Minibinder design against a Capnocytophaga mobilisation domain protein

The target is a bacterial mobilisation domain-containing protein from Capnocytophaga.

Target sequence: MEKTSLNKSKYLILRITESQKERWKRLSAERKTTLTDLIISAVEGNMNVQERREVLKFIEKQDNIFAKIENNINQFAYIANAKKEVHRVELIAFTQRLDEIVKLKAEQNQIFRQIYKLIANDSKNS

Starting binder: MKKKAKAFEKLAEEEKGKDEVLYNFYKGLAEVFKVFNGEGDFKTVKKILKDLEKATKDEEVKKSIRKRIKILEQ

Folding the sequences together gives this model.
Amino acid sequence: MEKTSLNKSKYLILRITESQKERWKRLSAERKTTLTDLIISAVEGNMNVQERREVLKFIEKQDNIFAKIENNINQFAYIANAKKEVHRVELIAFTQRLDEIVKLKAEQNQIFRQIYKLIANDSKNS
Amino acid sequence: MKKKAKAFEKLAEEEKGKDEVLYNFYKGLAEVFKVFNGEGDFKTVKKILKDLEKATKDEEVKKSIRKRIKILEQ
């Protein structure tokens, strides 16, 4: 039985696509390590200070944007369900949220492409 | 893999054939959560926006939607 305590401070929470998650799971299994340790090692061992800062900024930005979008979506859904209609203001705000999530996904793909390259280059040096 | 997306899709189905604006609005909400969790795609979001533009009679909403579609195509 693997012992994982609640006090383990090495959590890394990322919002990645399902295909990215599967690819990284396979790579971590090949290297006989956990997914979390694989990512942490790649970031800390192969990224300079500026690159690490950009990854951390993106993670914080993603969480802030998602929380805002979820909050707005729940408010819009509550009003629409109660009134059985959606007005101009809600519709306009909604289309902006769609634009924001697409842009966030594009940034996510760019950042994870960088992380993937670091992991792949580390494998070549082995 | 039960997500909020399923809840919004259920709400959308209740409006299908009744209120096309509200239908597409709920479909869009469901797709936001799918895209964010890695299950949706950009083409589906674009289609939902186009369908919403056709459904609404509000010219200011149509203008906003056209602007968003143009941004997504860049």
């Amino acid at each position: 039985m693997e012992k994982t305590s609640l006090n383990k401070s090495k959590y890394l929470i990322l919002r990645i696509t399902e295909s990215q998650k599967e690819r990284w799971k396979r790579l971590s299994a090949e290297r006989k390590t956990t997914l979390t340790d694989l990512i942490i090692s790649a970031v800390e061992g192969n990224m300079n200070v500026q690159e690490r800062r950009e990854v951390l900024k993106f993670i914080e930005k993603q969480d802030n944007i998602f929380a805002k979008i979820e909050n707005n979506i729940n408010q819009f859904a509550y009003i629409a369900n109660a009134k059985k209609e959606v007005h101009r203001v809600e519709l306009i705000a909604f289309t902006q949220r769609l634009d924001e999530i697409v842009k966030l996904k594009a940034e996510q793909n760019q950042i994870f492409r960088q992380i993937y390259k670091l992991i792949a280059n580390d494998s070549k040096n082995s | 893999m039960k997500k909020k997306a399923k809840a919004f899709e259920k709400l959308a189905e209740e409006e299908k054939g009744k209120d096309e604006v509200l239908y597409n609005f709920y479909k869009g909400l469901a797709e936001v959560f799918k895209v964010f969790n890695g299950e949706g795609d950009f083409k589906t979001v674009k289609k939902i926006l186009k369908d919403l533009e056709k459904a609404t009679k509000d010219e200011e909403v149509k203008k906003s939607i056209r602007k968003r579609i143009k941004i997504l195509e860049q």

All structures and changes in binding described here are computed predictions, and none comes from a laboratory measurement.

Step 1. G28A and F36M, both in the binder's second helix, together outperform the starting design in silico. G28 only grazes target F94, whereas A28 rests against it. M36 keeps the old phenylalanine's contacts with target F66 and I101 and also reaches I69 and E70. Binder V32 joins the packing on F94, although binder K4 loses its salt bridge to E70, among other small shifts. Alanine suits a helix better than glycine, and flexible methionine may follow this largely hydrophobic surface better than a rigid ring, but the credit cannot be divided. The pair is kept, and this design becomes the template, the best so far on which further edits are made.

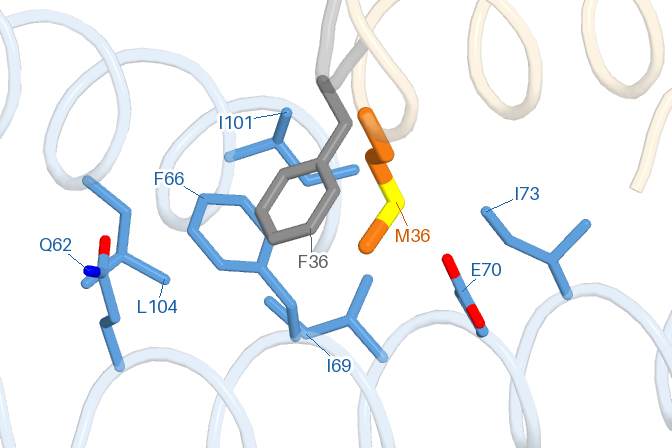
F36M beside target F66, I69, E70 and I101, with the old side chain in gray, the new one in orange and target residues in blue. In every panel, a dashed line is a polar contact in that particular model; the text goes by what most predictions agree on, which may be fewer bonds.

Step 2. F42Y with V61I is predicted to be severely damaging. In the template, F42 in helix 3 lies against target I101, V102 and K105, while V61 in helix 4 sits against R88 and L91. The edited binder has no reliable placement on the target, so its contacts cannot be read. An added hydroxyl or an extra carbon might upset a close fit, and either edit could be responsible. Both are dropped.

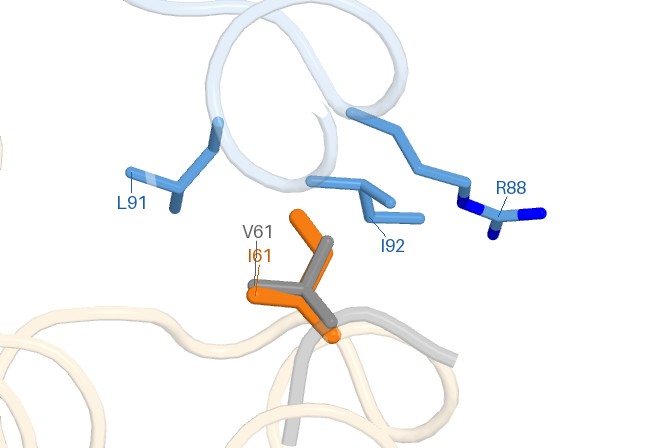
V61I with target R88, L91 and I92.

Step 3. With V35Y and R68Y, the design underperforms the template by a wide margin in silico. V35 in helix 2 touches target K105. R68 in helix 4 forms a salt bridge with target D99, hydrogen-bonds to the backbone of T95, and lies along T95, Q96 and L98. Tyrosine cannot supply that positive charge, which is a plausible cause, though a large ring at 35 may also interfere. No dependable complex is predicted, and the template stands.

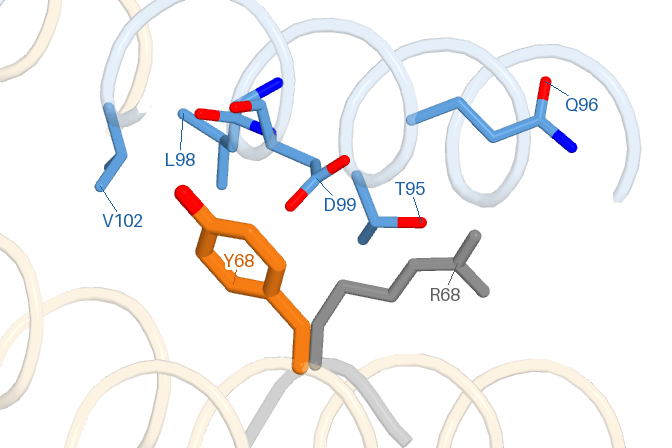
R68Y among target T95, Q96, L98, D99 and V102.

Step 4. V61E and L72F, both in helix 4, are predicted to be highly damaging as a pair. A glutamate near target R88 might look complementary, but V61 makes nonpolar contact with that side chain and with L91, where a charge could be costly to bury. L72 only brushes target V102. The binding mode becomes uncertain, leaving the roles of the charge and the larger ring unresolved, and neither edit is kept.

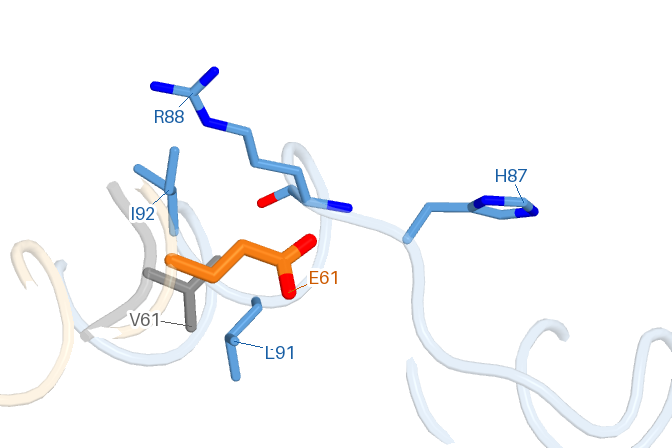
V61E near target H87, R88, L91 and I92.

Step 5. V61T on its own greatly underperforms in silico. Threonine has nearly the shape of valine, with a hydroxyl in place of one methyl, yet the binder no longer finds a convincing position on the target. The site against target R88 and L91 therefore seems to need a nonpolar group, for the interface or for the binder's own fold. The earlier isoleucine and glutamate designs are consistent with a demanding position, although each carried another edit. V61 stays.

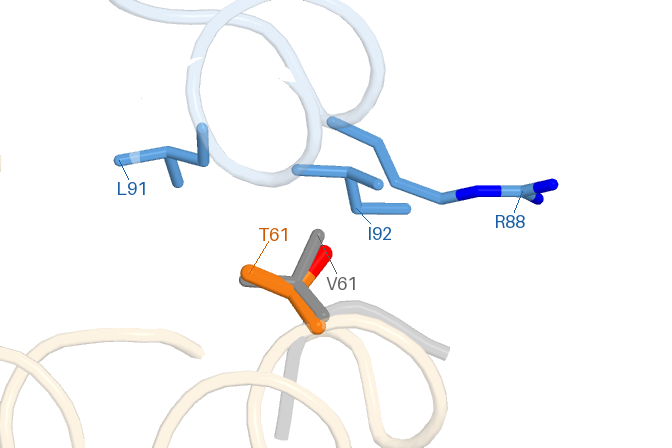
V61T beside target R88, L91 and I92.

Step 6. The prediction for V32K with N37P is a heavily damaging one. V32 sits against target F94, so lysine brings a charge to a hydrophobic contact. N37 has only a glancing contact with target E70, but proline lacks a backbone amide hydrogen and may distort the end of helix 2. Either could account for the absence of a trustworthy complex, and the template is unchanged.

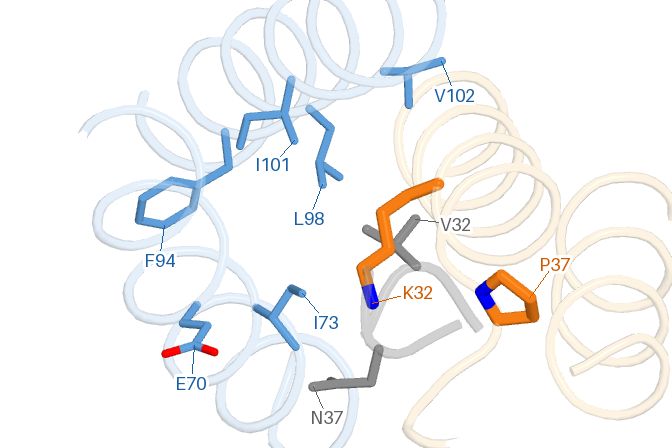
V32K and N37P with target E70, I73, F94, L98, I101 and V102.

Step 7. I71L, near the end of helix 4, is predicted to be advantageous. Isoleucine scarcely reaches target D99 and V102, while leucine settles against both. The two residues are the same size, but leucine branches farther from the backbone, which probably puts its methyl groups closer to the target and also suits the helix. Because the edit is made alone, the gain belongs to it, and L71 enters the template.

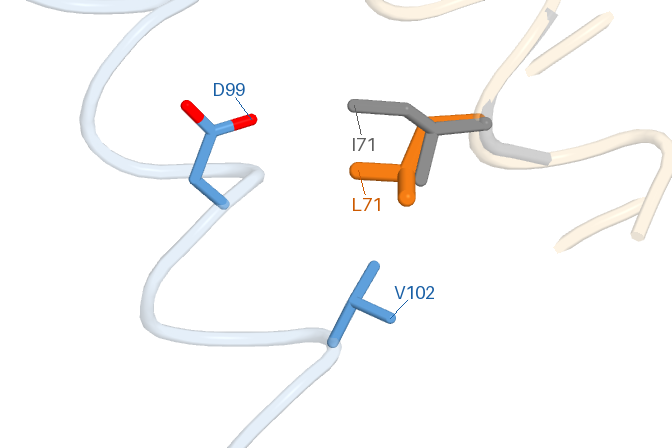
I71L next to target D99 and V102, with the old binder laid onto the new pose.

Step 8. L49I and E60L together fall far short of the template in silico. Position 49 in helix 3 still meets target L98, and position 60 in helix 4 still meets R88. Elsewhere, binder V35 and N37 lose hydrogen bonds to target K105 and R15, and binder R68 shifts its packing from L98 toward D99. These changes do little to explain so large a drop. Removing a negative charge beside R88 may matter, as may placing the less helix-friendly isoleucine at 49. Both edits are discarded.

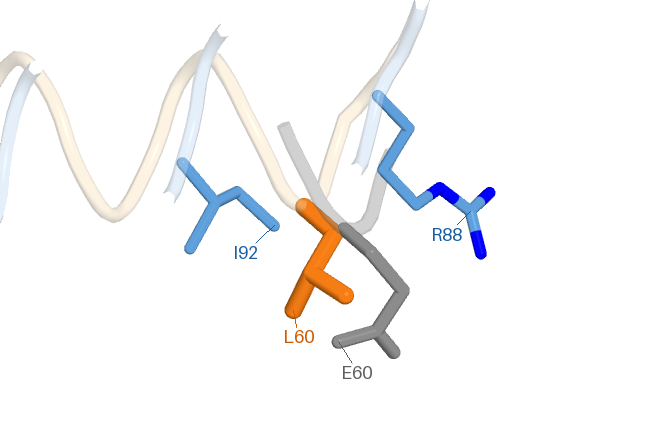
E60L with target R88 and I92.

Step 9. F8L and F42L, in helices 1 and 3, outperform the template in silico. F8 lies on target I73 and A77, which L8 only skims. L42 retains target K105 but gives up I101 and V102. Binder V45 gains contact with target L98, while binder V35 loses its hold on K105. The contacts do not readily explain the improvement, though smaller side chains may let the helices seat differently. Both leucines are carried forward.

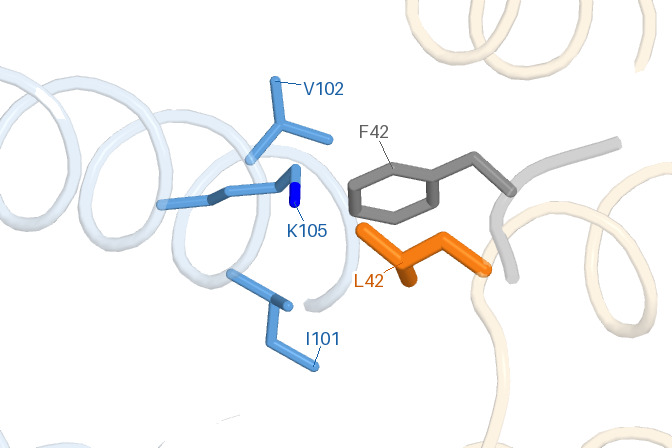
F42L alongside target I101, V102 and K105.

Step 10. G38L is predicted to be strongly damaging. G38 lies in the loop after helix 2, in marginal contact with target I16, T17 and E18, and with leucine there the model cannot place the binder with confidence. Glycine can adopt backbone angles that are unfavorable for other residues, so the turn may depend on it, or there may be no room for a side chain. The glycine is retained.

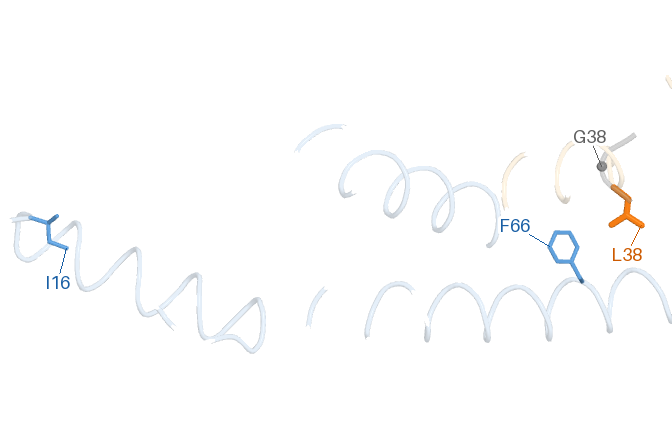
G38L near target I16 and F66.

Step 11. Combining L29D and M36S in helix 2 gives a design that underperforms drastically in silico. L29 is surrounded by target I73, F76, A77 and F94, and M36 covers F66, I69, E70 and I101. Aspartate puts a charge into the first patch, and serine is too short to cover the second. Losing this hydrophobic packing probably explains why no credible complex emerges, although the two effects are not separated. The template keeps both residues.

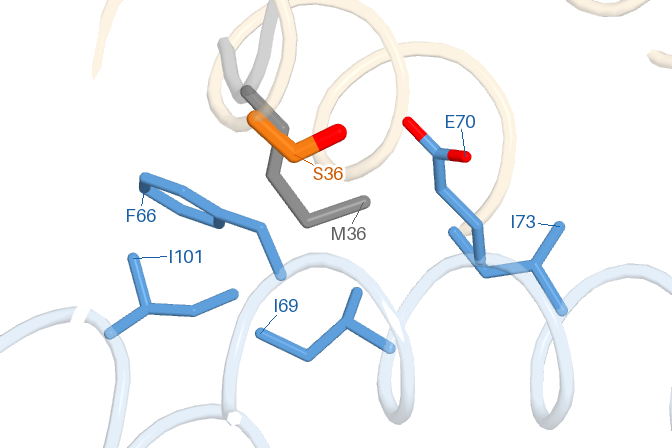
M36S facing target F66, I69, E70, I73 and I101.

Step 12. L22V with N37D, at opposite ends of helix 2, is predicted to be damaging. L22 spans target loop residues K84, E85 and V86, but the shorter valine misses K84, and binder F25 also loses contact with target A80. Position 37 stays at the fringe of target R15, and aspartate forms no salt bridge there. Reduced coverage of the loop is a reasonable guess at the cause. Neither edit is adopted.

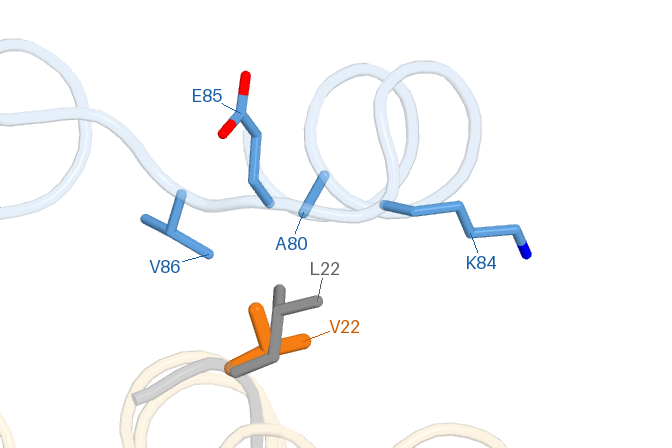
L22V with target A80, K84, E85 and V86.

Step 13. K4L and F25Y leave the design far behind the template in silico. In helix 1, L4 makes fuller contact with target N74 than lysine does. In helix 2, Y25 keeps the same target neighbors as F25: F76, A80, V86, L91 and F94. Around them, binder V32 and F33 lose target I73, and V32 replaces V45 on L98. The hydroxyl may be poorly accommodated in such a nonpolar pocket, but K4L could also contribute. The pair is set aside.

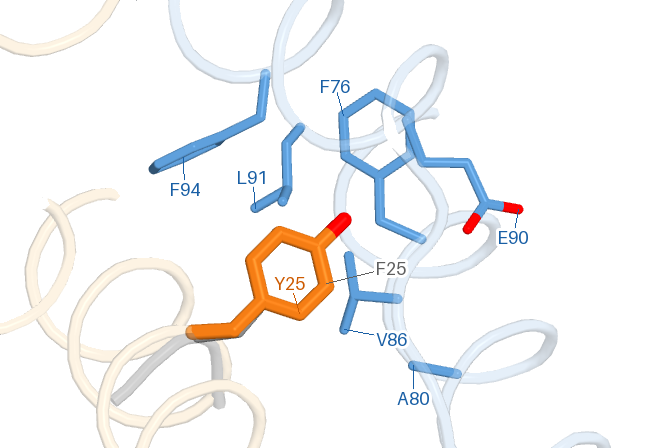
F25Y amid target F76, A80, V86, E90, L91 and F94.

Step 14. L42I together with D58F is predicted to be very damaging. I42 makes no consistent contact with the target, whereas L42 reaches K105. In the loop before helix 4, F58 lies against target R88 but cannot reproduce the salt bridge of D58. Binder E60 forms a salt bridge with R88 instead, while binder M36 and V45 lose target E70 and L98. The replacement charge pair does not rescue the design, and the loss could stem from either site. L42 and D58 remain.

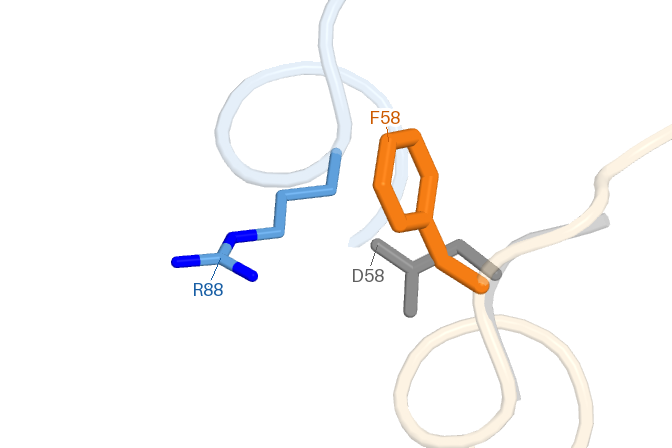
D58F beside target R88.

Step 15. E15F and F25Y markedly underperform in silico. Position 15 in helix 1 has only a faint contact with target K84 as either residue. Y25 keeps target A80, V86, L91 and F94 but loses F76, and new contacts such as binder L11 with target N81 do not compensate. Two designs containing Y25 now fare much worse with different partner edits, which points toward the hydroxyl without isolating it. The template is left as it is.

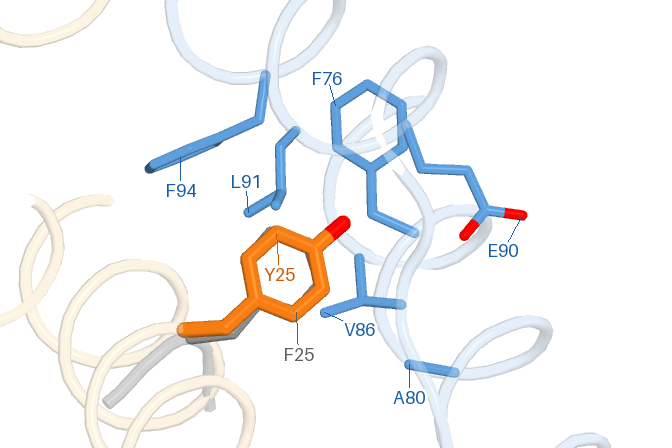
F25Y with target F76, A80, V86, E90, L91 and F94.

Step 16. S64A, in helix 4, is predicted to be tolerated, performing about as well as the template. The serine's hydrogen bond to target T95 disappears, and alanine only lightly touches I92 and T95, while binder V21 gains contact with target V86. That bond may be worth little, or alanine's preference for helices may offset its loss. With no clear gain, S64 stays.

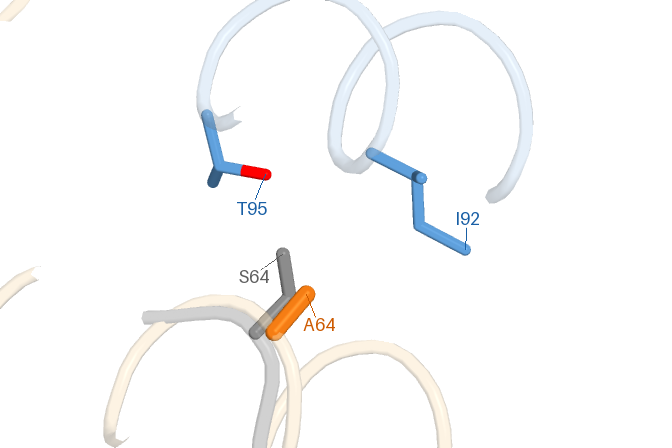
S64A near target I92 and T95.

Step 17. L29M and V35I, both in helix 2, are predicted to be advantageous together. M29 keeps all of leucine's target partners, I73, F76, A77 and F94. V35 has no persistent target contact in this template, and I35 just reaches I101. Binder V32 gains packing on target I101 and binder D58 on R88, while F25 loses A80. Unlike aspartate, methionine preserves the nonpolar character of position 29 and may adapt better to the pocket, though isoleucine could share the credit. Both edits join the template.

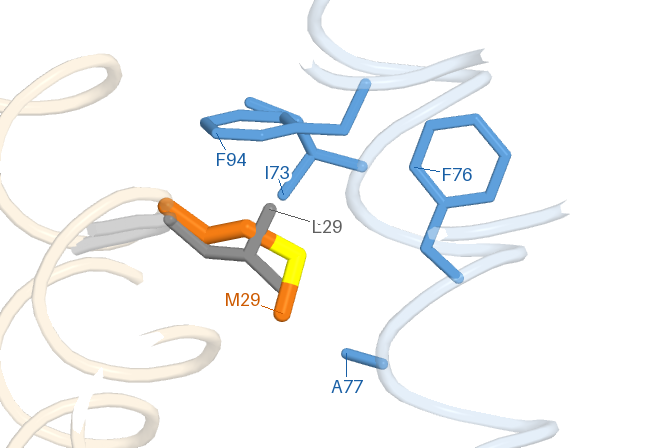
L29M against target I73, F76, A77 and F94.

The design from step 17 is the best overall. It carries F8L, G28A, L29M, V35I, F36M, F42L and I71L, far outperforms the starting binder in silico, and has a confidently predicted interface.

Final binder: MKKKAKALEKLAEEEKGKDEVLYNFYKAMAEVFKIMNGEGDLKTVKKILKDLEKATKDEEVKKSIRKRIKLLEQ

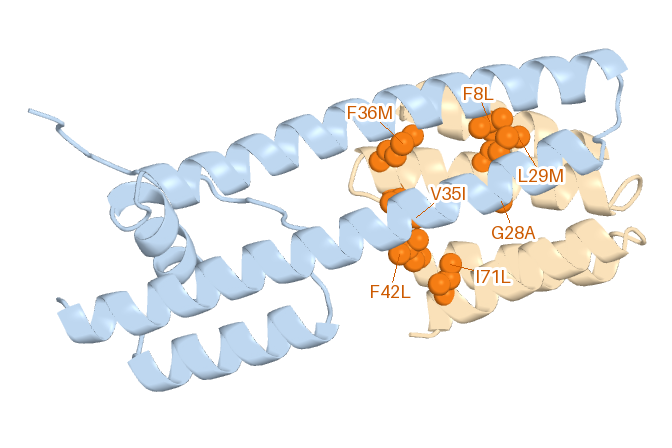
The whole final complex, with the target in pale blue, the binder in pale orange and the side chains that differ from the start as orange spheres.

The predictions favor a binder that lays a nonpolar helix 2 along the target's hydrophobic helical surface. Binder F25 sits among target F76, V86, L91 and F94, with A28, M29 and V32 also gathered around F94, M36 covering F66 and I69, and L22 reaching the K84 to V86 loop. In helix 3, binder V45, L49 and L52 extend the packing to target L98 and L91, and L42 meets K105. Beyond that helix, the favored arrangement pairs binder D58 with target R88 and binder R68 with target D99, keeping valine at 61 and leucine at 71. The hydrogen bond from binder S64 appears dispensable.

The predicted gains come from modest changes to nonpolar residues, and larger is not always better. The clearest things to avoid are threonine at binder position 61 and leucine at 38, each damaging alone in silico. On the weaker evidence of paired edits, the predictions also disfavor tyrosine at 25, charges at 29 or 32, shorter side chains at 22 or 36, and removing the charge at 58, 60 or 68.